A phenylalanine on a loop, with a leucine beside it, is the most distinctive feature of the site studied here on the DUF2513 domain-containing protein from Bacillota. The binder is a nanobody, numbered sequentially along its chain rather than by an antibody scheme. Every structure and outcome is computed, and none rests on measured binding.

Target sequence: MKLNPDCIRDILLAVEENTGYRKELQISRALPLPEQLQKYDFETVAYHAKQCIMAGLLVKGHPFLRVEIPIADLTPAGHDFLANIRADTNWNRVKQKAKSVGSESLSILIQIASQVITSMLTQLHGF

Starting nanobody: QVQLVESGGGSVQAGGSLRLSCVASGDTSSIIILGWFRQAPGKEREGVAALRVRDGSKYYADSVKGRFTVSLDNAKNTVYLQMNSLKPEDTALYYCAALAAPRGPSGSFILLMYWGQGTQVTVSA

Predicted starting complex, target first:
């Protein structure tokens, strides 16, 4: 499946909102998706959630019976990436830079997100 | 939010029995399944038994079928695990778990899993 960068950010936002101490998010084909994710079909969310887990952005949760995609938390790397891309202006710059280098892979998006924030902070401080 | 408190863990010899209890509180009307997981040292947490609140349907791991029984007292919001014919391989930290579908901020339902702190079960040879 082609990577949808916006689906990645929406998953991270949904996980941040719905996980905590002894609380996990369960994503199942049989039940409605979290509101942030209702614009996607289940197969799209499942694919991108697995990509986030494999990239070390999410902690895999514990499946209750037939739940396909259990998510326990964001990792520290997941929190850092989300912080860099939360604002639409930053996110739009990250996506544009990724397209200009010919790759929108998750690893490239993560790398560019850190660079965009660093560059903006340098210009704002006037140093 | 849902809170879960387990009790009834302890030490027992092989062939013995224990009964675990779990009291659910908070938004208990949102709970659709109550169940038990266990985690032995160095192993992944695994499902043991579950009960669907609406109709009382019960589910068991193959390793515990015929030995363990899950039950619910709706009036007390308490789920039980009766464990008979215990084996040393049943030694684990046992967690109560709830699958809930509370309303989110926009009024749509969100599927969440809650855990208790766990209760230790130790079965000696």
């Amino acid at each position: 499946m082609k990577l949808n960068p916006d689906c990645i950010r929406d998953i991270l936002l949904a996980v941040e909102e719905n996980t905590g101490y002894r609380k996990e998010l369960q994503i199942s084909r049989a039940l409605p998706l979290p509101e942030q994710l209702q614009k996607y079909d289940f197969e799209t969310v499942a694919y991108h959630a697995k990509q986030c887990i494999m990239a070390g952005l999410l902690v895999k949760g514990h499946p209750f019976l037939r739940v396909e995609i259990p998510i326990a938390d964001l990792t520290p790397a997941g929190h850092d990436f989300l912080a860099n891309i939360r604002a639409d202006t930053n996110w739009n710059r990250v996506k544009q830079k990724a397209k200009s280098v010919g790759s929108e892979s998750l690893s490239i998006l993560i790398q560019i997100a850190s660079q965009v924030i660093t560059s903006m902070l340098t210009q704002l401080h006037g140093f | 939010q849902v809170q879960l408190v387990e009790s009834g863990g302890g030490s027992v010899q092989a062939g013995g029995s224990l009964r675990l209890s779990c009291v659910a509180s908070g938004d208990t009307s949102s709970i659709i399944i109550l169940g038990w997981f266990r985690q032995a040292p160095g192993k992944e947490r695994e499902g043991v038994a579950a009960l669907r609140v609406r109709d009382g349907s019960k589910y068991y791991a193959d390793s515990v079928k015929g030995r363990f029984t899950v039950s619910l007292d709706n009036a007390k919001n308490t789920v039980y695990l009766q464990m008979n014919s215990l084996k040393p391989e049943d030694t684990a930290l046992y967690y109560c778990a709830a699958l809930a579908a509370p309303r989110g901020p926009s009024g749509s339902f969100i599927l969440l899993m809650y855990w208790g702190q766990g209760t230790q079960v130790t079965v000696s040879a």

That pair, target F64 and L65, meets side chains from the binder's framework and all three CDR loops. Nearby, binder L111, M113 and W115 form backbone hydrogen bonds with target Q26, E24 and R22. Each variant is built on the best design so far, called the reference, and compared with it.

## M113F

Binder M113, in CDR3, bonds to the backbone of target E24 and rests against Q26 and F64. With M113F, predicted binding weakens sharply. No reliable complex emerges, so there are no new contacts to interpret. A rigid ring may not fit where flexible methionine does.

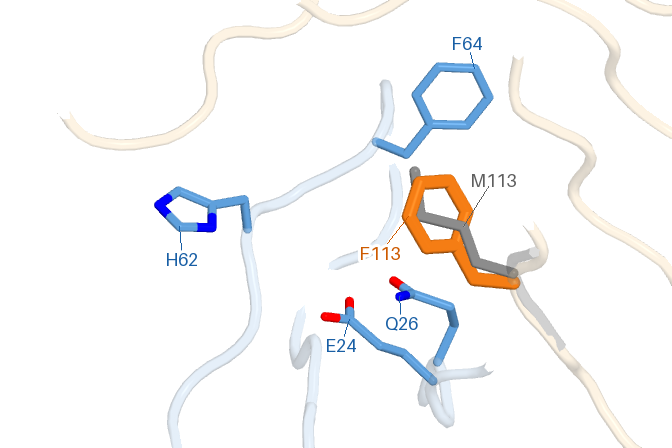
M113F near target E24, Q26, H62 and F64, with the old side chain gray, the new one orange and target residues blue. Dashes in these pictures mark polar contacts in a single prediction; only those that persist from model to model count as bonds in the text.

## A50V

Binder A50, in CDR2, touches target L65. Where A50V is made, predicted affinity slips. The valine reaches both F64 and L65, but binder I33 and Y59 lose contact with L65, suggesting that the extra bulk disturbs the surrounding packing.

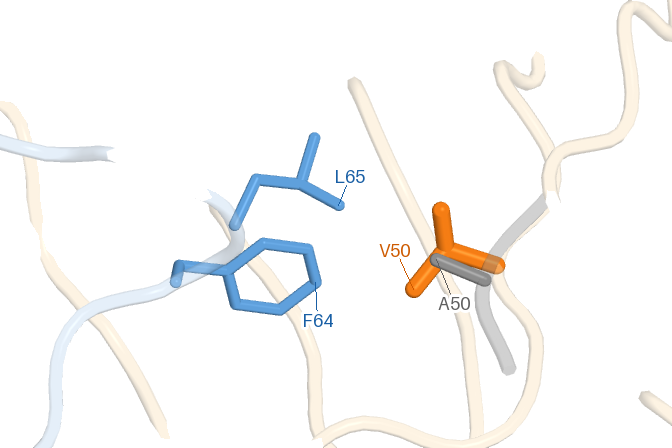
A50V beside target F64 and L65.

## Y114N

In CDR3, binder Y114 lies against target K23. The Y114N form is predicted to grip the target less tightly. Asparagine only grazes R22 and K23, and a small polar group is probably a poor substitute for tyrosine's broad, largely nonpolar surface.

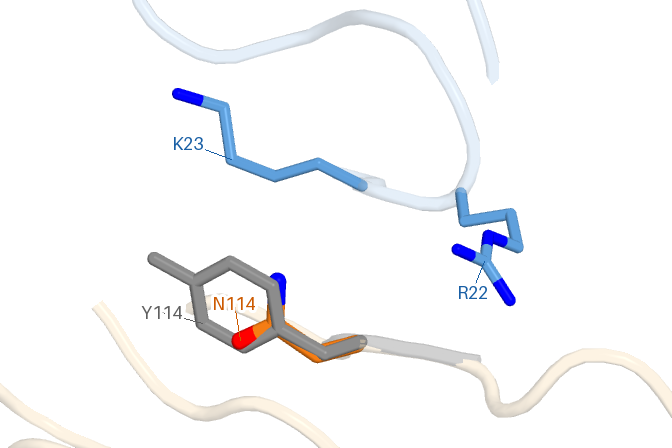
Y114N beside target R22 and K23.

## F109L+I110V

Both CDR3 residues make only glancing contacts, F109 with target P32 and I110 with target N18 and L25. Judged against the reference, the F109L+I110V variant's predicted hold is firmer, and it becomes the new reference. L109 brushes P32 and L33, while V110 settles against N18, although binder I33 loses target L65. Smaller side chains may seat the loop better, but neither change can be credited alone.

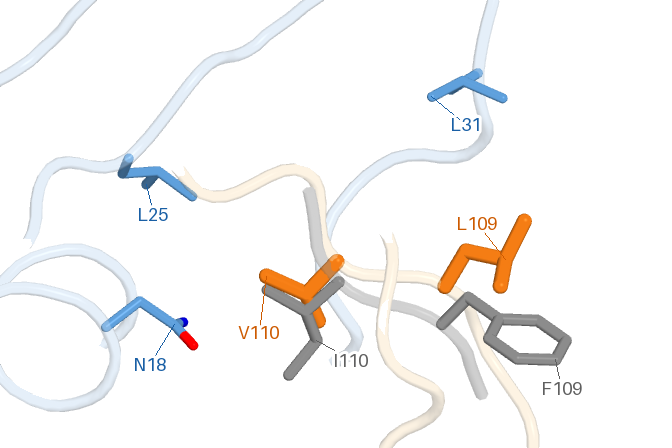
F109L+I110V with target N18, L25 and L31.

## G104N+Y114T

Binder G104, in CDR3, has no lasting target contact, while Y114 leans on target K23. With G104N+Y114T, computed binding weakens greatly. N104 skims target E35, and T114 skims R22 and K23. Binder I33 and A50 gain contact with L65, but binder S106 leaves E35 and S108 loses its hydrogen bond to Q38. Replacing glycine may reshape the loop, compounding the cost of a small polar residue at 114.

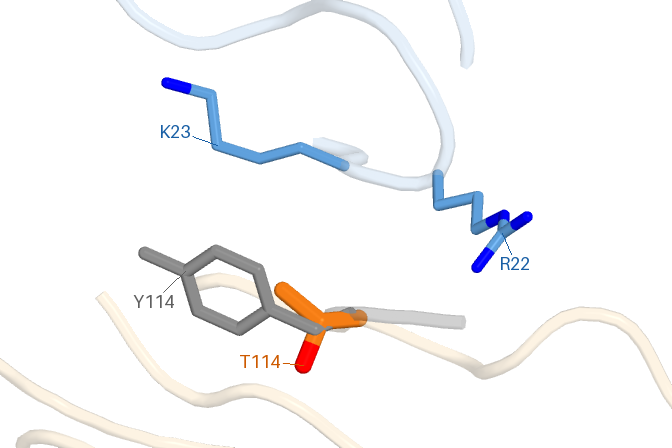
Y114T beside target R22 and K23.

## S106K+M113I

In CDR3, S106 hydrogen-bonds to target E35, and M113 lies against target Q26, H62 and F64. Where S106K+M113I is made, modelled affinity falls. K106 touches E35 but forms neither a hydrogen bond nor a salt bridge, despite the opposite charges. I113 keeps the backbone bond to E24 but no longer reaches H62, and binder Y59 loses target L65. Either change could be responsible.

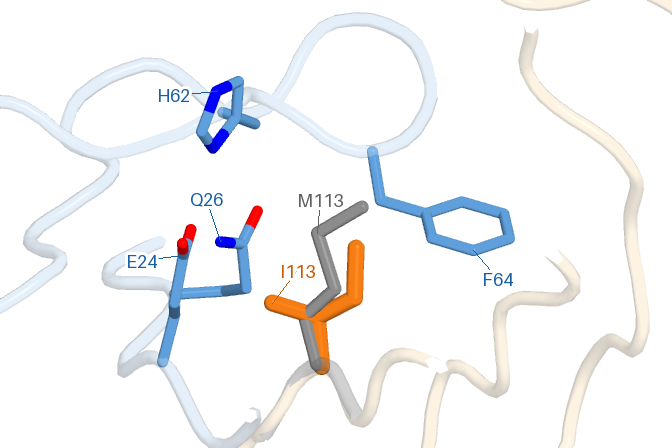
M113I among target E24, Q26, H62 and F64.

## I33F

In the reference, CDR1 residue I33 touches target F64 alone. The I33F form is predicted to grip more tightly, and the change is carried forward. F33 spans F64 and L65, and binder A50 now meets both as well. The larger side chain probably completes the enclosure around this hydrophobic pair.

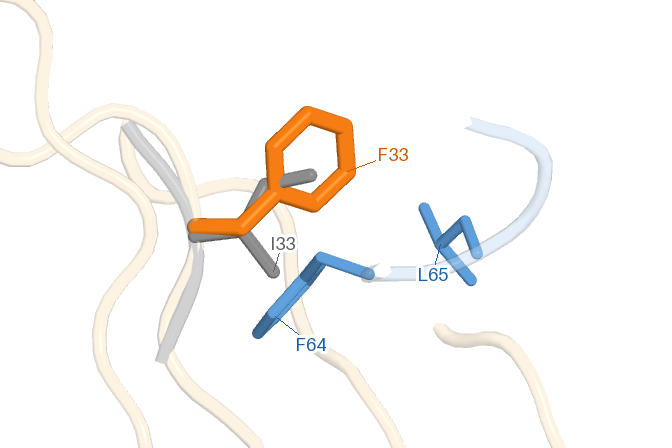
I33F beside target F64 and L65.

## L99V

Binder L99, in CDR3, bridges target Q26 and F64. Against the reference, the L99V variant's predicted hold is much looser. Valine keeps F64 but falls short of Q26, and binder A50 loses target L65. Hydrophobicity alone seems insufficient here without leucine's reach.

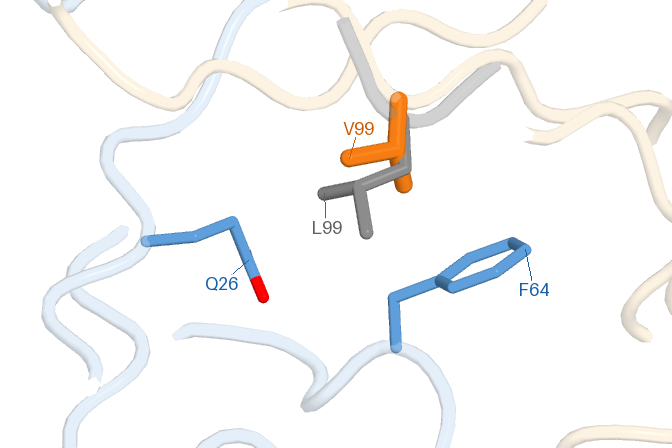
L99V with target Q26 and F64.

## A101V+L111A

In CDR3, A101 makes no stable target contact, while L111 bonds to the backbone of target Q26 and touches Q26 and L31. With A101V+L111A, predicted binding improves, giving a new reference. V101 meets target P32, and A111 keeps the backbone bond and L31 contact. Binder L99 now reaches L31, L109 rests on P32, and V110 meets P34. Together, the changes appear to fit CDR3 more closely to this nonpolar target loop.

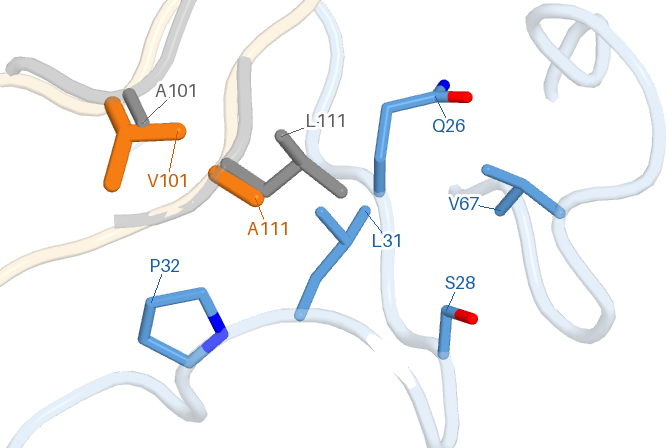
A101V+L111A with target Q26, L31 and P32.

## V110F

Binder V110 now sits against target P34. Where V110F is made, predicted affinity drops steeply. The ring touches both N18 and P34, and binder F37 gains target P63. These added contacts do not explain the loss, though the ring may be too bulky for the loop to sit comfortably.

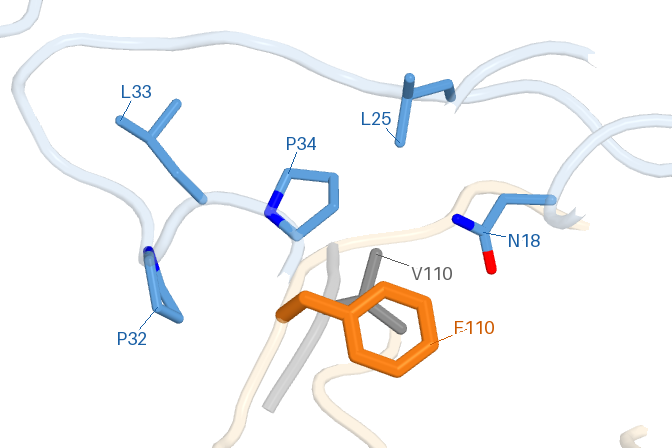
V110F with target N18, L25 and P34.

## L99V+L109N

Binder L99 touches target Q26, L31 and F64, and L109 rests on target P32. The L99V+L109N form is expected to grip far less tightly. V99 retains only F64, while N109 merely grazes P32, L33 and Q38. Since L99V was costly by itself, the contribution of the polar asparagine is uncertain.

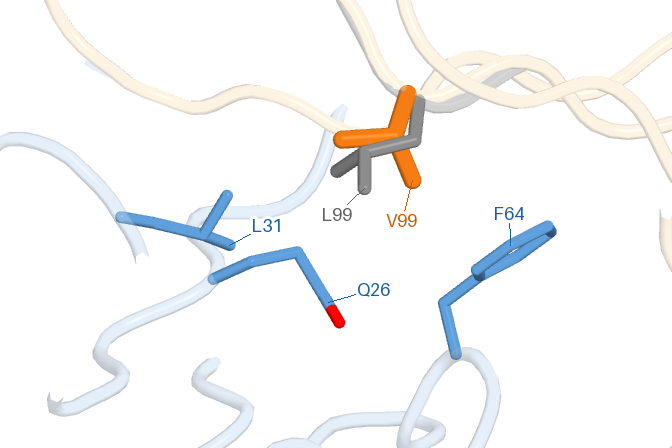
L99V with target Q26, L31 and F64.

## F33R

Binder F33 covers target F64 and L65. Judged against the reference, the F33R variant's predicted hold is neither firmer nor looser, so F33 stays. Arginine preserves both contacts and adds a hydrogen bond to the F64 backbone. Its long chain and polar tip apparently compensate for the ring, suggesting that reach matters more than aromaticity.

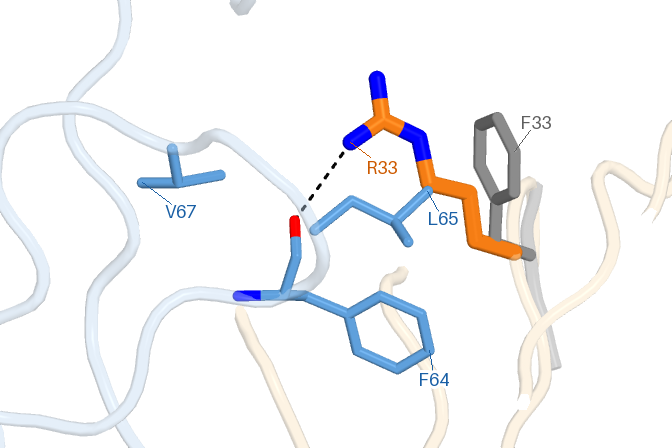
F33R near target F64, L65 and V67.

## A111L+M113R

Binder A111 touches target L31, and M113 lies against target Q26, H62 and F64. With A111L+M113R, predicted binding weakens severely. Both backbone bonds survive, L111 regains side-chain contact with Q26, and R113 forms a salt bridge with E68 and a hydrogen bond to the H62 backbone. However, R113 leaves F64, as does binder A97, while L99 loses target L31 and V101 loses P32. The polar gains seem not to repay the lost packing, though the two changes cannot be separated.

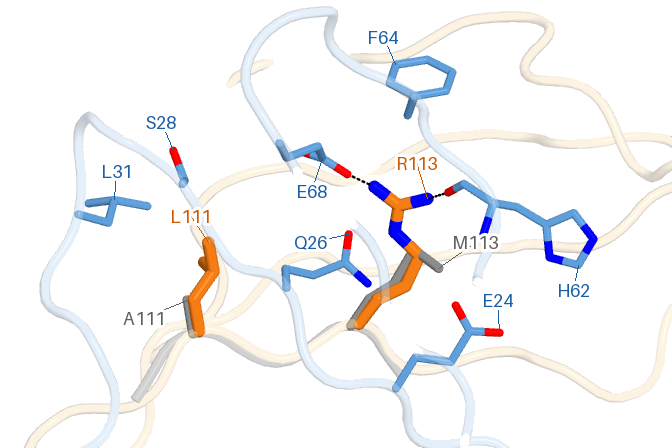
A111L+M113R with target Q26, L31, H62, F64 and E68.

## Y59N

Binder Y59, in CDR2, flanks target L65. Where Y59N is made, predicted affinity is essentially preserved, and the reference stands. Asparagine still touches L65, so this contact appears not to require a ring.

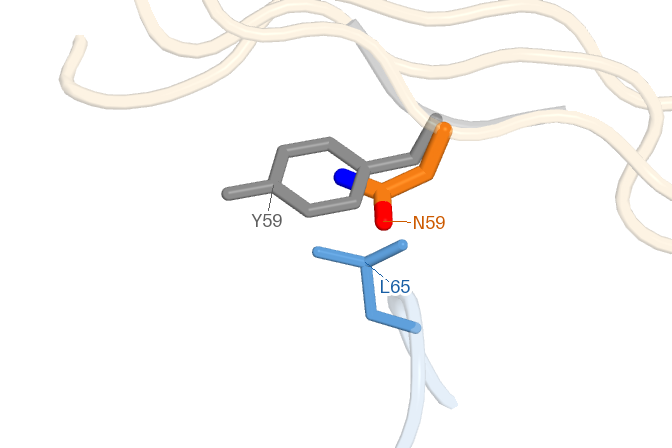
Y59N beside target L65.

## L99G+V110L

Binder L99 spans target Q26, L31 and F64, while V110 contacts target P34. The L99G+V110L form is predicted to grip much less tightly. G99 scarcely meets F64, and L110 trades P34 for N18. Binder F37, A50 and L112 lose target F64, L65 and N18, respectively. Removing the side chain at 99 probably leaves a cavity, although V110L may add to the cost.

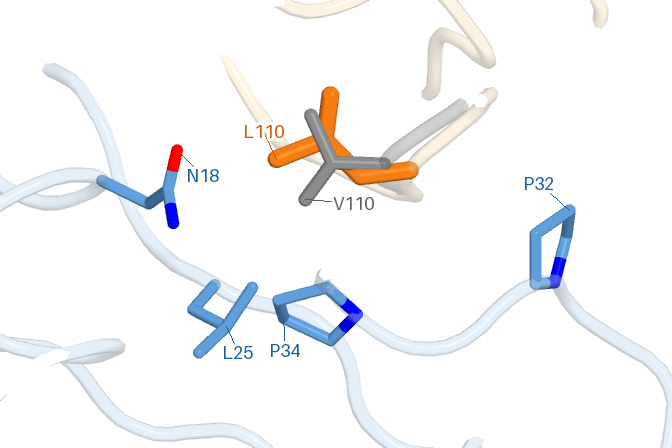
V110L with target N18, L25, P32 and P34.

## L99E

This change again replaces the leucine linking target Q26, L31 and F64. Against the reference, the L99E variant's computed hold is looser. Glutamate keeps only F64, and its charge is likely unwelcome in these mostly nonpolar surroundings. The contacts do not show why it costs less than valine did.

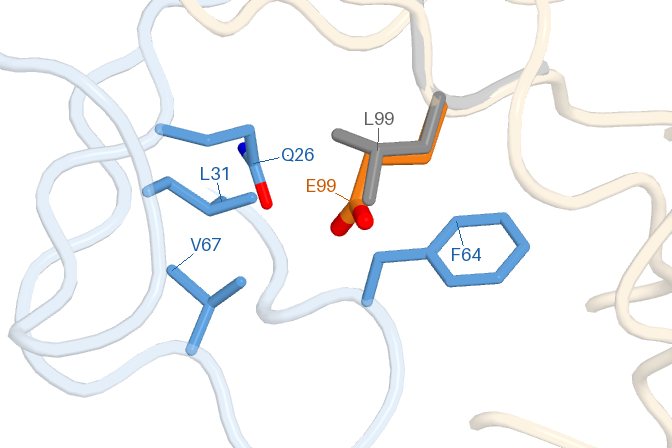
L99E among target Q26, L31, F64 and V67.

## I32F+Y114I

Binder I32, in CDR1, brushes target L31, and Y114 lies against target K23. With I32F+Y114I, predicted binding holds about steady, and neither change is kept. F32 has no persistent target contact, I114 only grazes R22, and binder M113 gains target P63. The K23 contact thus seems dispensable in this pairing. Nonpolar isoleucine may suit position 114 better than asparagine or threonine, unless I32F masks a loss.

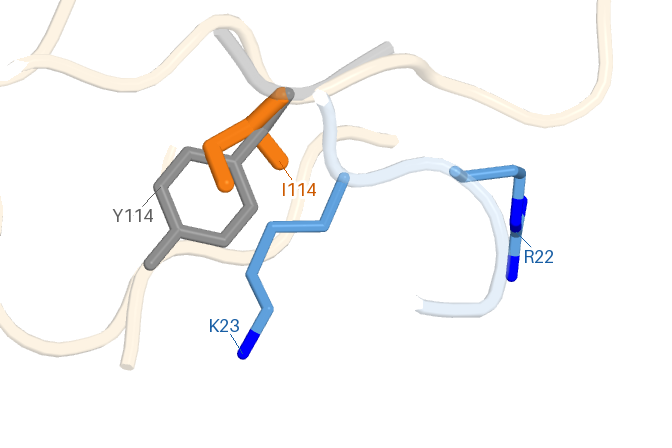
Y114I beside target R22 and K23.

## What the target asks of a binder

The best design carries I33F+A101V+F109L+I110V+L111A. Its interface is modelled with confidence, and it is predicted to bind far better than the starting nanobody.

Final nanobody: QVQLVESGGGSVQAGGSLRLSCVASGDTSSIIFLGWFRQAPGKEREGVAALRVRDGSKYYADSVKGRFTVSLDNAKNTVYLQMNSLKPEDTALYYCAALAVPRGPSGSLVALMYWGQGTQVTVSA

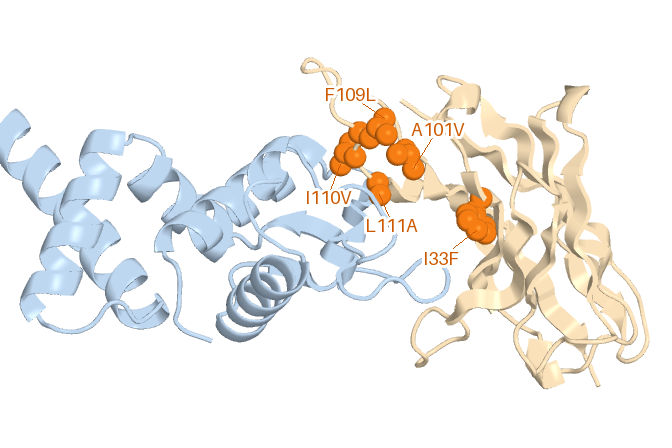
The final complex, with the target pale blue, the binder pale orange and side chains that differ from the start as orange spheres.

The predictions favor a close, mostly nonpolar enclosure of target F64 and L65, formed by binder F33, F37, A50, Y59, A97, L99 and M113. Leucine at 99 and methionine at 113 appear especially important, since every variant replacing either fares worse. Position 33 suits a far-reaching side chain, phenylalanine or arginine, while 50 prefers alanine to valine and 59 tolerates asparagine.

Alongside this cluster, binder residues 111, 113 and 115 bond through their backbones to target Q26, E24 and R22. Against the target loop from L31 to P34, the favored combination is modest in size and nonpolar: V101, L109, V110 and A111. Binder S106 supplies a hydrogen bond to target E35.

The predictions argue against rings at binder positions 110 and 113, shortening or charge at 99, and small polar residues at 114. Added contacts, even a salt bridge, are not favored when they come at the expense of the packing around target F64.